User: The target is a PPOX class F420-dependent oxidoreductase of the TIGR03668 family, from Actinomycetota, possibly just one domain of it.

Target sequence: MRLSPEGIQQRLSAARSATLGTNDGAGRTHLVPIVFAHRDGVIYTAIDAKPKTTLRLRRIRNIEINPQVSVLVDHYEDDWDRLWWIRLDGVAQIASDGPLRETALELLAEKYPVYAGQPPPGPAIAITVKHIRSWSAS

Starting minibinder, 94 residues: EPKVETLDDALDHFKKLMKKFKKEGNKDSYDLAKFIHDSLYDIKNYKGSKSELDDKIQHLLDIGGLRLALVGNVDILKLFQKMADVINKVYYGN

Co-folded model of the target and the binder:
């Protein structure tokens, strides 16, 4: 069954990790686990490396080539009546500074308190959600 | 504040954190510090292709970053960020 909007919001708020899917210019998919915050139809994540670290993570290079991304938040356990997943398809922006990065860091610090005293020094990624698909066993 | 200027500095400081967390019985922080230490040790001693070296570094930064937030230990987070600066200097900077 599809989750209600409230059911989606509750699960996105409670979930501690997700999978980010990006694409390169050759059609190859890259999947990476992330921590994230969600607010008002935007997924926020950040990178724990400084902007001048020259190894650009694959996710950053891919978003610069193609900003269309997907985020999967799923729950597996042995009680199959409790299974669910949420896929969020959207458009990513990389924020190296400014209000968008500040918002991302504030929301991440609310959800992951360790960041309140030691914020991620790298860029933020803000994903404006365009489509949501969901399923739950109950 | 630890001085972390080389890969060996980072390895030594992560070892110190591992000893501290073992003494405290802090299993989650110990396991994360050990993962970062062992991954960095493998990177430092890797003699293969540039492509494989880059993959090892990306894996450390991806998985370390995820687990930093989930484990929530500030000492590990601070040291990890300093280590990332050293990696950039040694492998990607002038």
């Amino acid at each position: 069954m599809r989750l209600s909007p409230e059911g989606i919001q509750q699960r996105l708020s409670a979930a501690r990790s997700a999978t980010l899917g990006t694409n390169d210019g050759a059609g190859r998919t890259h999947l990476v686990p992330i921590v994230f915050a969600h607010r008002d139809g935007v997924i926020y994540t950040a990178i724990d490396a400084k902007p001048k670290t020259t190894l650009r993570l694959r996710r950053i290079r891919n978003i610069e080539i193609n900003p269309q991304v997907s985020v999967l938040v799923d729950h597996y356990e042995d009680d199959w009546d409790r299974l669910w997943w949420i896929r969020l398809d959207g458009v990513a922006q990389i924020a190296s500074d400014g209000p968008l990065r500040e918002t991302a860091l504030e929301l991440l610090a609310e959800k992951y308190p360790v960041y309140a005293g030691q914020p991620p020094p790298g860029p933020a990624i803000a994903i404006t959600v365009k489509h949501i698909r969901s399923w739950s066993a109950s | 504040e630890p001085k972390v200027e080389t890969l060996d500095d980072a390895l030594d400081h992560f070892k110190k954190l591992m000893k501290k967390f073992k003494k405290e019985g802090n299993k989650d922080s110990y396991d994360l510090a050990k993962f970062i230490h062992d991954s960095l040790y493998d990177i430092k001693n890797y003699k293969g292709s540039k492509s494989e070296l880059d993959d090892k570094i990306q894996h450390l930064l991806d998985i370390g970053g995820l687990r930093l937030a989930l484990v929530g230990n500030v000492d590990i987070l601070k040291l990890f960020q300093k280590m990332a600066d050293v990696i950039n200097k040694v492998y990607y900077g002038n």

What is the site like?

Model: The target offers a basic stretch from K50 to R59, nonpolar side chains at P33, I34 and V35, an acidic D48, and a segment from Y112 to P121. The binder meets these with helices 3 and 4. All structures and binding effects here are computed, not measured.

User: The starting design is our baseline. Its Q58 hydrogen-bonds to the backbone of target R56 and R58, and its L77 rests on target V114, Y115 and Q118. Does Q58D+L77V improve it?

Model: It appears not; predicted binding is about the same. D58 only grazes target L55 and L57, and V77 keeps just Q118. Why these losses cost so little is unclear.

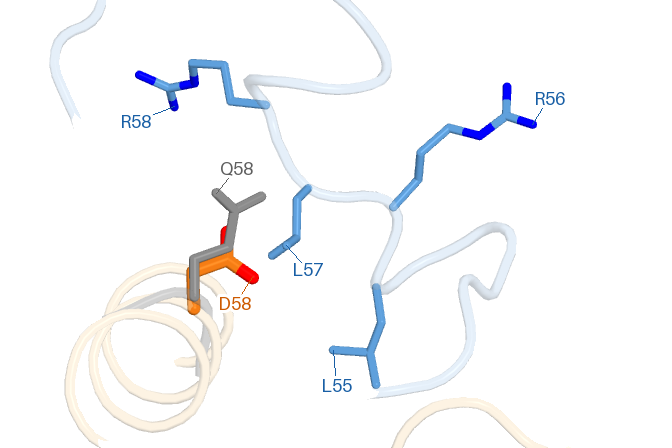
Q58D beside target L55, R56, L57 and R58, with the old side chain gray, the new one orange and target residues blue. Throughout, dashed lines are the polar contacts of just the one model drawn; the text goes by what most predictions agree on, which may be fewer bonds.

User: Binder L66 lies against target P33 and I34, and Q58 bonds to the target backbone. Is Q58K+L66I predicted to be the better binder?

Model: No, predicted far worse, with no reliable bound arrangement. Lysine may be repelled by the target's nearby arginines, though I66 could also contribute.

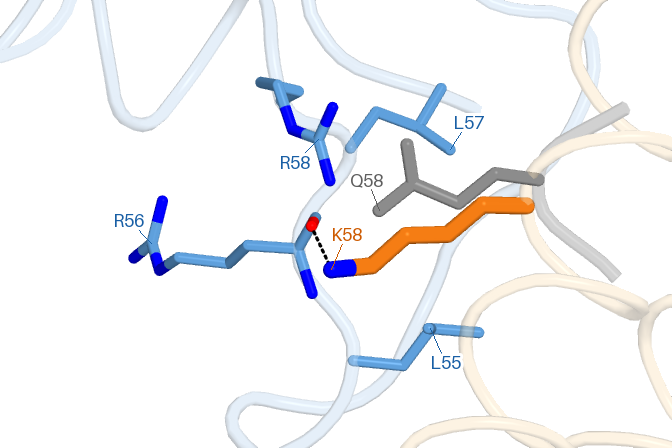
Q58K with target L55 through R58.

User: Binder L61 touches target L57, and L70 touches target R16 and V35. Is L61Y+L70A worth it?

Model: Probably not; binding is predicted to fall. Y61 reaches target A49, L55 and L57, but A70 has no lasting contact. The lost leucine packing may outweigh anything tyrosine adds.

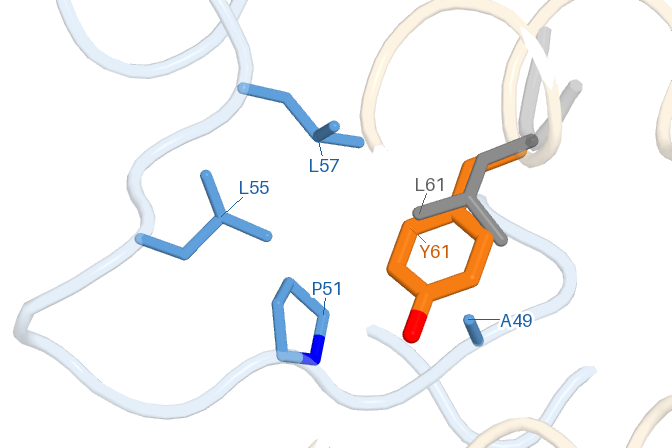
L61Y among target A49, P51, L55 and L57.

User: Binder Q81 hydrogen-bonds to target D48, Q118 and the P119 backbone, while Q58 bonds to the R56 and R58 backbone. Would swapping the baseline for Q58E+Q81R help?

Model: Yes, a predicted improvement, and it becomes the baseline. E58 forms a salt bridge with target R58 and keeps that backbone bond. R81 pairs with target D48 and bonds to the Q118 and P119 backbone. Matching opposite charges probably helps, though neither mutation can be credited alone.

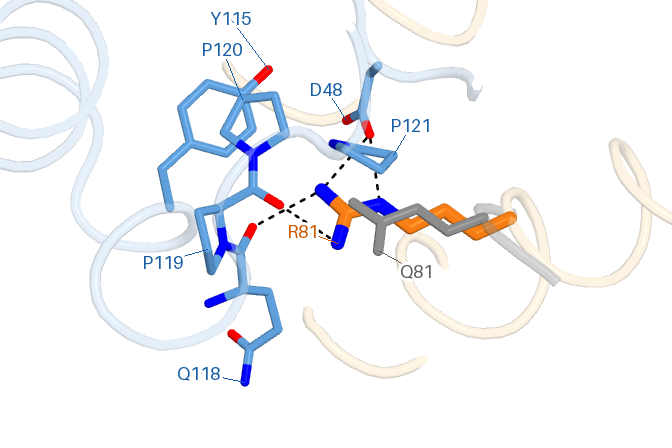
Q81R with target D48, Y115 and Q118 through P121.

User: Binder L61 now only brushes target L55 and L57, and L66 covers P33, I34 and V35. Which way does affinity move with L61Y+L66F?

Model: Upward, in the prediction, so both mutations join the baseline. Y61 settles on target L57, and F66 adds S17 to leucine's contacts. The rings plausibly bury more surface. This also points to L70A as the problem in the earlier Y61 step.

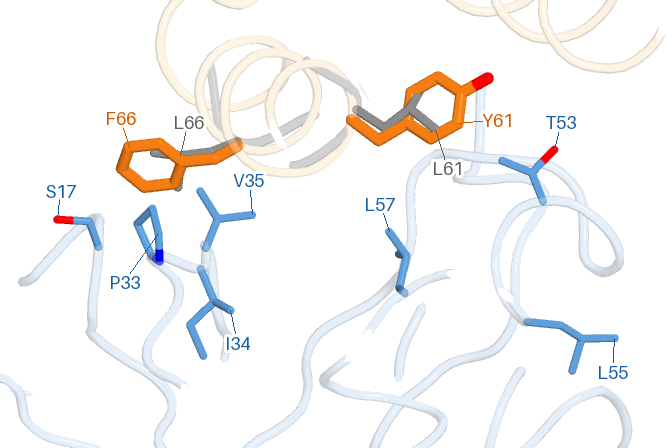
L66F and L61Y near target S17, P33, I34, V35, T53, L55 and L57.

User: Binder L77 sits on target V114, Y115 and Q118, and Y92 currently has no stable partner. Is L77F+Y92L likely to be harmful?

Model: Yes, likely harmful to predicted binding. F77 keeps the same neighbors, and L92 touches target L55 and makes a backbone hydrogen bond to T54. The contacts don't explain the drop, though the ring may fit poorly at 77.

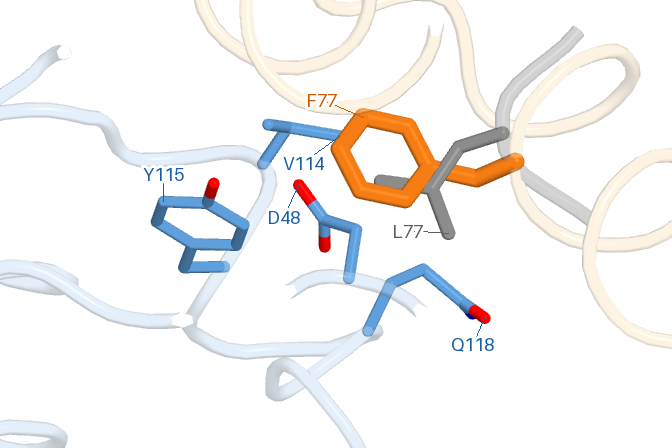
L77F with target D48, V114, Y115 and Q118.

User: Binder L70 leans on target R16 and V35, while Y92 is unengaged. Is the binder improved by L70K+Y92F?

Model: It appears not; modelled binding worsens. F92 reaches target T54 and L55, but K70 loses leucine's contacts. A positive charge probably suits neither an arginine nor a valine neighbor.

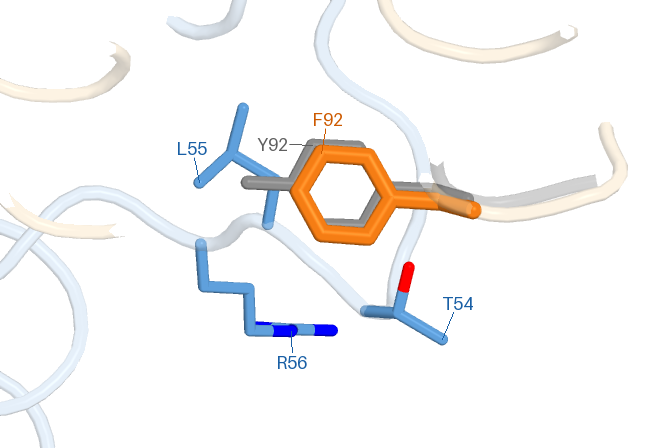
Y92F beside target T54, L55 and R56.

User: Binder L70 contacts target R16 and V35, and L77 contacts V114, Y115 and Q118. Is L70F+L77G predicted to be better?

Model: No, predicted worse. F70 adds target S17, but G77 hardly reaches Q118, and binder A69 loses target Y112. Glycine removes packing and may loosen helix 4, although the ring at 70 could share the blame.

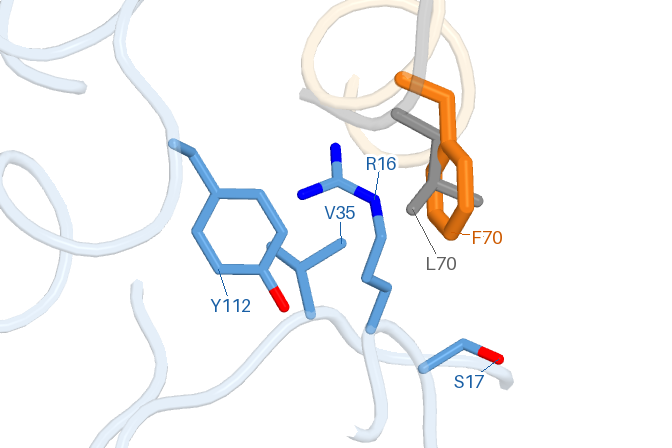
L70F with target R16, S17, V35 and Y112.

User: Binder F66 spans target S17 and P33 through V35, and Y92 has no regular contact. Is F66T+Y92F worth trying?

Model: Not for binding; no real change is expected. T66 touches target P33 and I34 and hydrogen-bonds to the P33 backbone, while F92 meets T54 and L55. These may offset the lost ring. F92 looks tolerable here, casting more suspicion on the earlier K70.

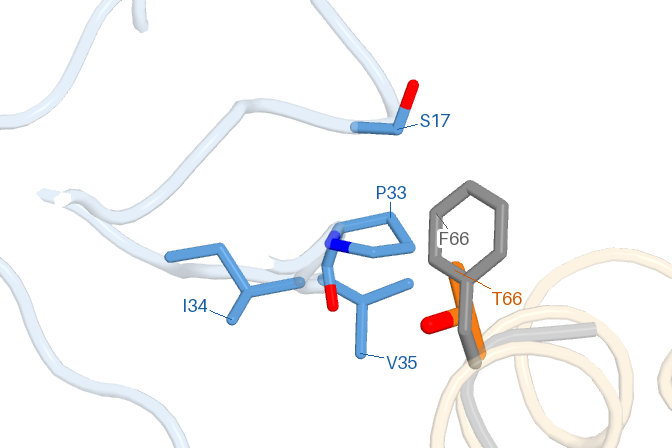
F66T against target S17, P33, I34 and V35.

User: Binder R81 pairs with target D48 and bonds to the Q118 and P119 backbone, and D85 skims K50. Would R81L+D85F improve on the baseline?

Model: No, a predicted setback. L81 retains only target P121, and F85 finds no steady partner. Leucine's side chain cannot hydrogen-bond, which probably matters among these polar groups.

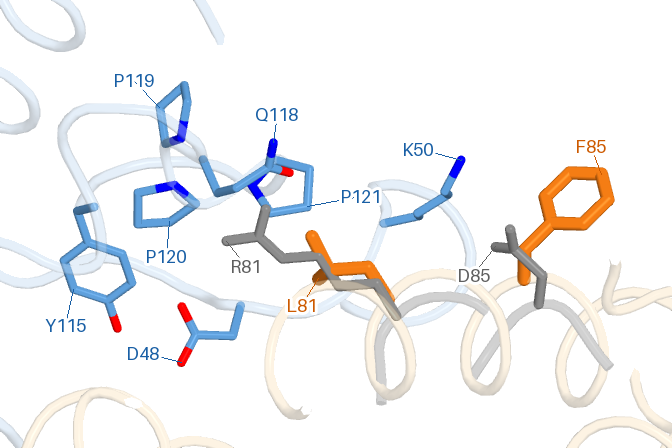
R81L and D85F near target D48, K50, Y115 and Q118 through P121.

User: Binder D62 makes a salt bridge with target R59, and L77 lies on V114, Y115 and Q118. Where does affinity go with D62S+L77F?

Model: Downward, as computed. S62 keeps a hydrogen bond to target R59 but loses the charge pairing, and F77 additionally touches D48. The weaker link to R59, a crowding ring, or both could be responsible.

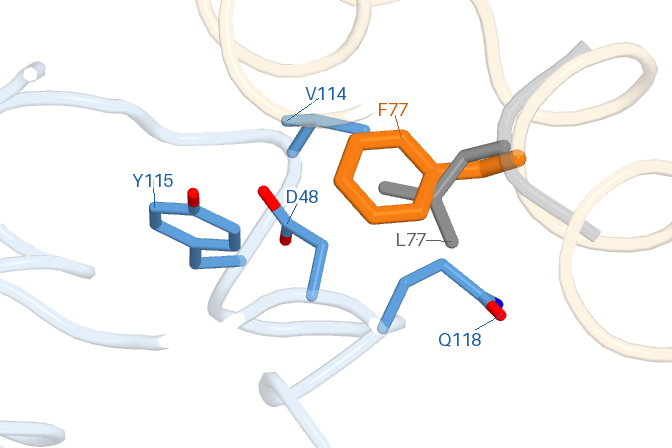
L77F among target D48, V114, Y115 and Q118.

User: Binder G72, in the loop between the two helices, grazes target V114, which L77 contacts along with Y115 and Q118. Is G72D+L77V likely to hurt?

Model: No, it is predicted to be neutral. D72 touches target P113 and hydrogen-bonds to the V114 backbone, while V77 keeps only V114. The new bond may compensate, but V77 also featured in the first neutral step, so it may simply be adequate.

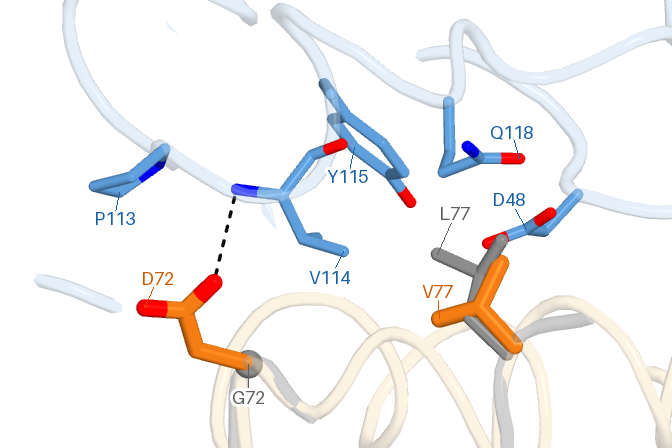
L77V and G72D with target D48, P113, V114, Y115 and Q118.

User: Binder L68 touches target D48, and N88 hydrogen-bonds to target T53. Does L68A+N88D improve things?

Model: It appears not; predicted binding barely changes. A68 loses its contact, and D88 only skirts target K50 and K52. Neither original contact seems essential.

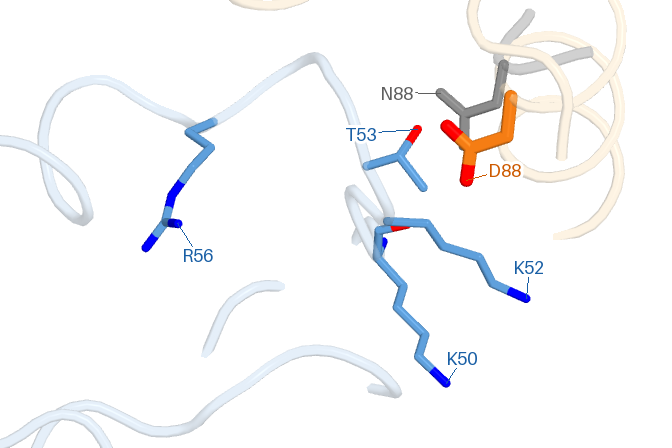
N88D near target K50, K52, T53 and R56.

User: Binder F66 covers target S17 and P33 through V35, and R81 bridges to D48. Is F66H+R81Q predicted to bind better?

Model: No, predicted comparable. H66 hydrogen-bonds to target S17 and still touches P33 and I34. Q81 lacks the salt bridge but bonds to target Q118 and the P119 backbone. Hydrogen bonding may therefore matter more than charge at 81.

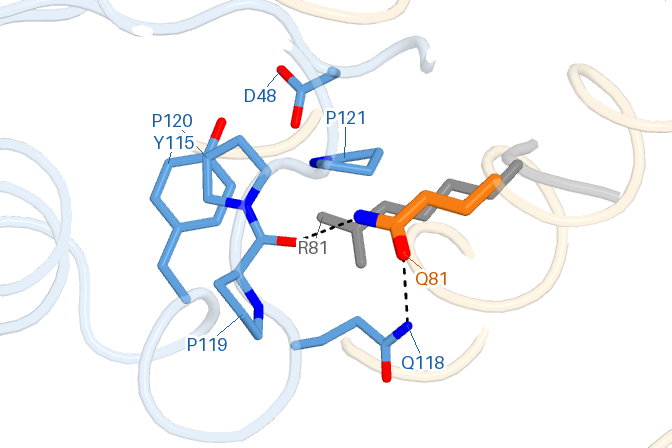
R81Q with target D48, Y115 and Q118 through P121.

User: Binder V74 lightly touches target V114 and Q118, and N88 bonds to T53. Is V74W+N88W worthwhile?

Model: Not for binding, which is expected to stay level. W74 rests on target Q118, and W88 trades T53 for K52 and L55. These positions probably lie at the rim, where bulk fits but earns little.

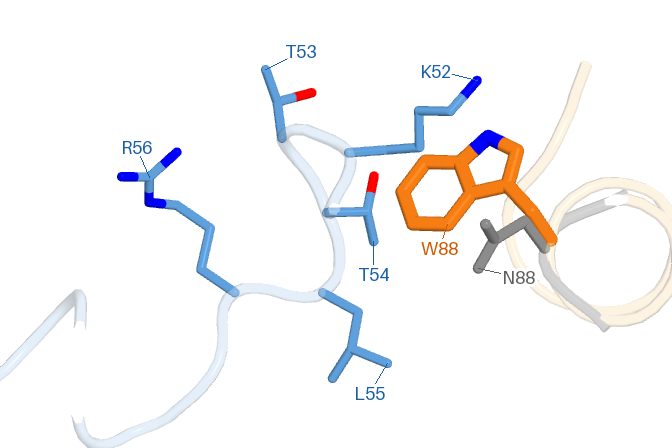
N88W beside target K52 through R56.

User: Binder D62 pairs with target R59, and A69 nestles against V35, Y112 and Y115. Would D62R+A69W make a better baseline?

Model: No, a large predicted setback, and the binder's placement becomes uncertain. Arginine would face a like charge, and tryptophan probably overfills alanine's space. Either could disrupt the interface.

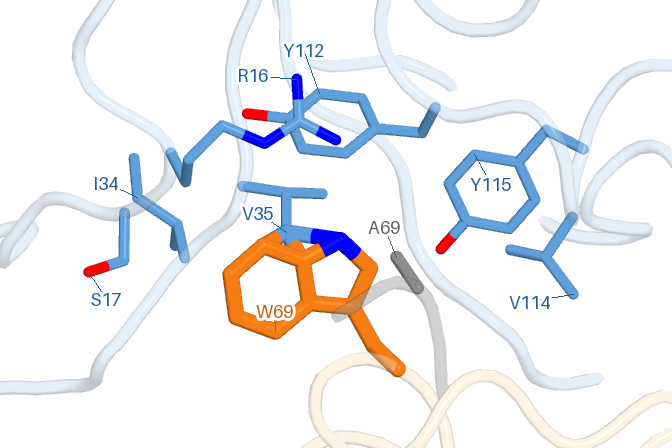
A69W with target R16, S17, I34, V35, Y112, V114 and Y115.

User: Binder E58 and R81 form salt bridges with target R58 and D48, respectively. Which way does E58Q+R81L move affinity?

Model: Downward, by prediction. Q58 keeps target L57 and the R58 backbone bond, while L81 touches only P121. Both salt bridges disappear, along with the backbone bonds from 81, so lost polar pairing is the likely cause.

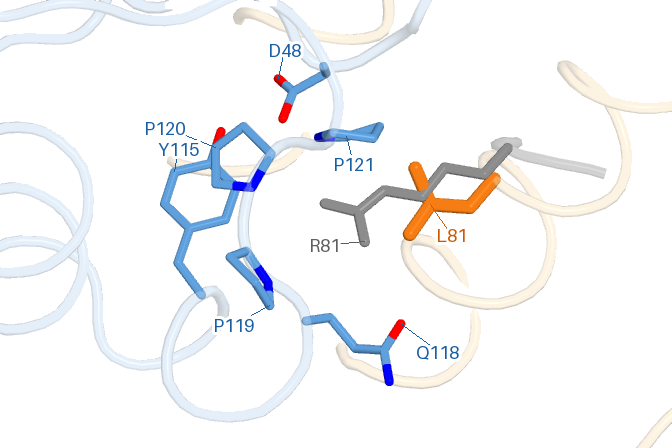
R81L near target D48, Y115 and Q118 through P121.

User: Binder G72 and K78 make only glancing contact with target V114 and Q118, respectively. Is G72L+K78L likely to be harmful?

Model: Yes, predicted binding is far worse. L72 meets target V114 and L78 remains marginal, while binder E58, L68 and A69 lose packing on target L57, D48 and Y112. Leucine at 72 may shift the binder. Since aspartate is tolerated there, losing glycine alone is an unlikely explanation.

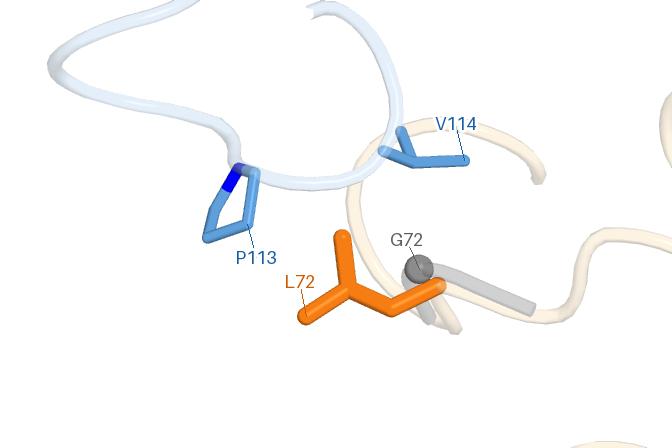
G72L beside target P113 and V114.

User: Binder L70 sits on target R16 and V35, and R81 bonds to D48 and the Q118 and P119 backbone. Is the binder improved by L70Y+R81L?

Model: It appears not; predicted binding worsens sharply. Y70 keeps target R16 but loses V35, and L81 touches Q118 and P121 without hydrogen bonds. The drop exceeds those of the other L81 steps, suggesting that tyrosine adds its own penalty.

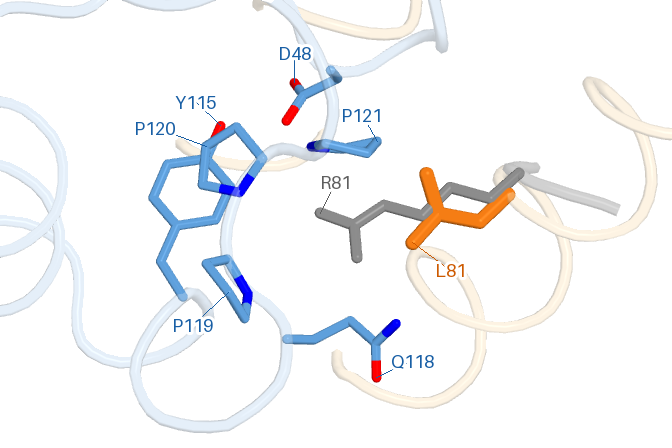
R81L with target D48, Y115 and Q118 through P121.

User: Which design comes out best?

Model: The one carrying Q58E+L61Y+L66F+Q81R. It is predicted to bind far better than the start, with a confidently modelled interface.

Final sequence: EPKVETLDDALDHFKKLMKKFKKEGNKDSYDLAKFIHDSLYDIKNYKGSKSELDDKIEHLYDIGGFRLALVGNVDILKLFRKMADVINKVYYGN

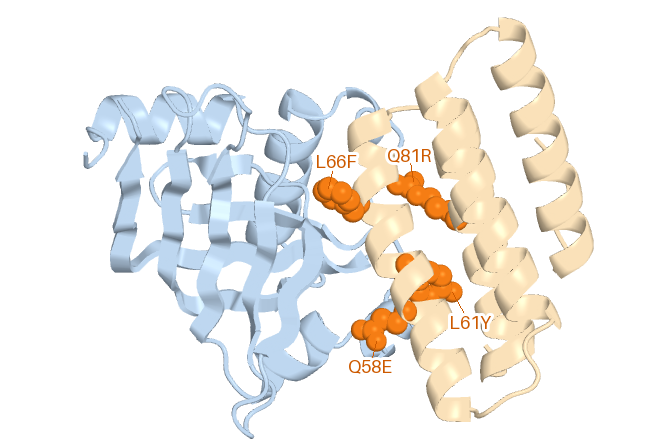
The final complex, with the target pale blue, the binder pale orange and side chains that differ from the start as orange spheres.

User: So what does this target want from a binder?

Model: The predictions favor acidic residues facing its arginines: binder D55 and E58 at target R58, and D62 at R59. They favor a hydrogen-bonding side chain at binder 81, with arginine reaching target D48 and the Q118 and P119 backbone, and glutamine a plausible substitute.

For packing, they favor binder Y61 on target L57, A69 against V35, Y112 and Y115, L70 on R16 and V35, and leucine or valine at 77. Phenylalanine suits binder 66, though threonine or histidine with a hydrogen bond appears comparable. Binder 68, 74 and 88 look permissive.

They disfavor positive charge at binder 58 or 62, bulk at 69, replacing L70, phenylalanine or glycine at 77, leucine at 81, and G72L+K78L. Every step pairs two mutations, so these single-position preferences remain inferences.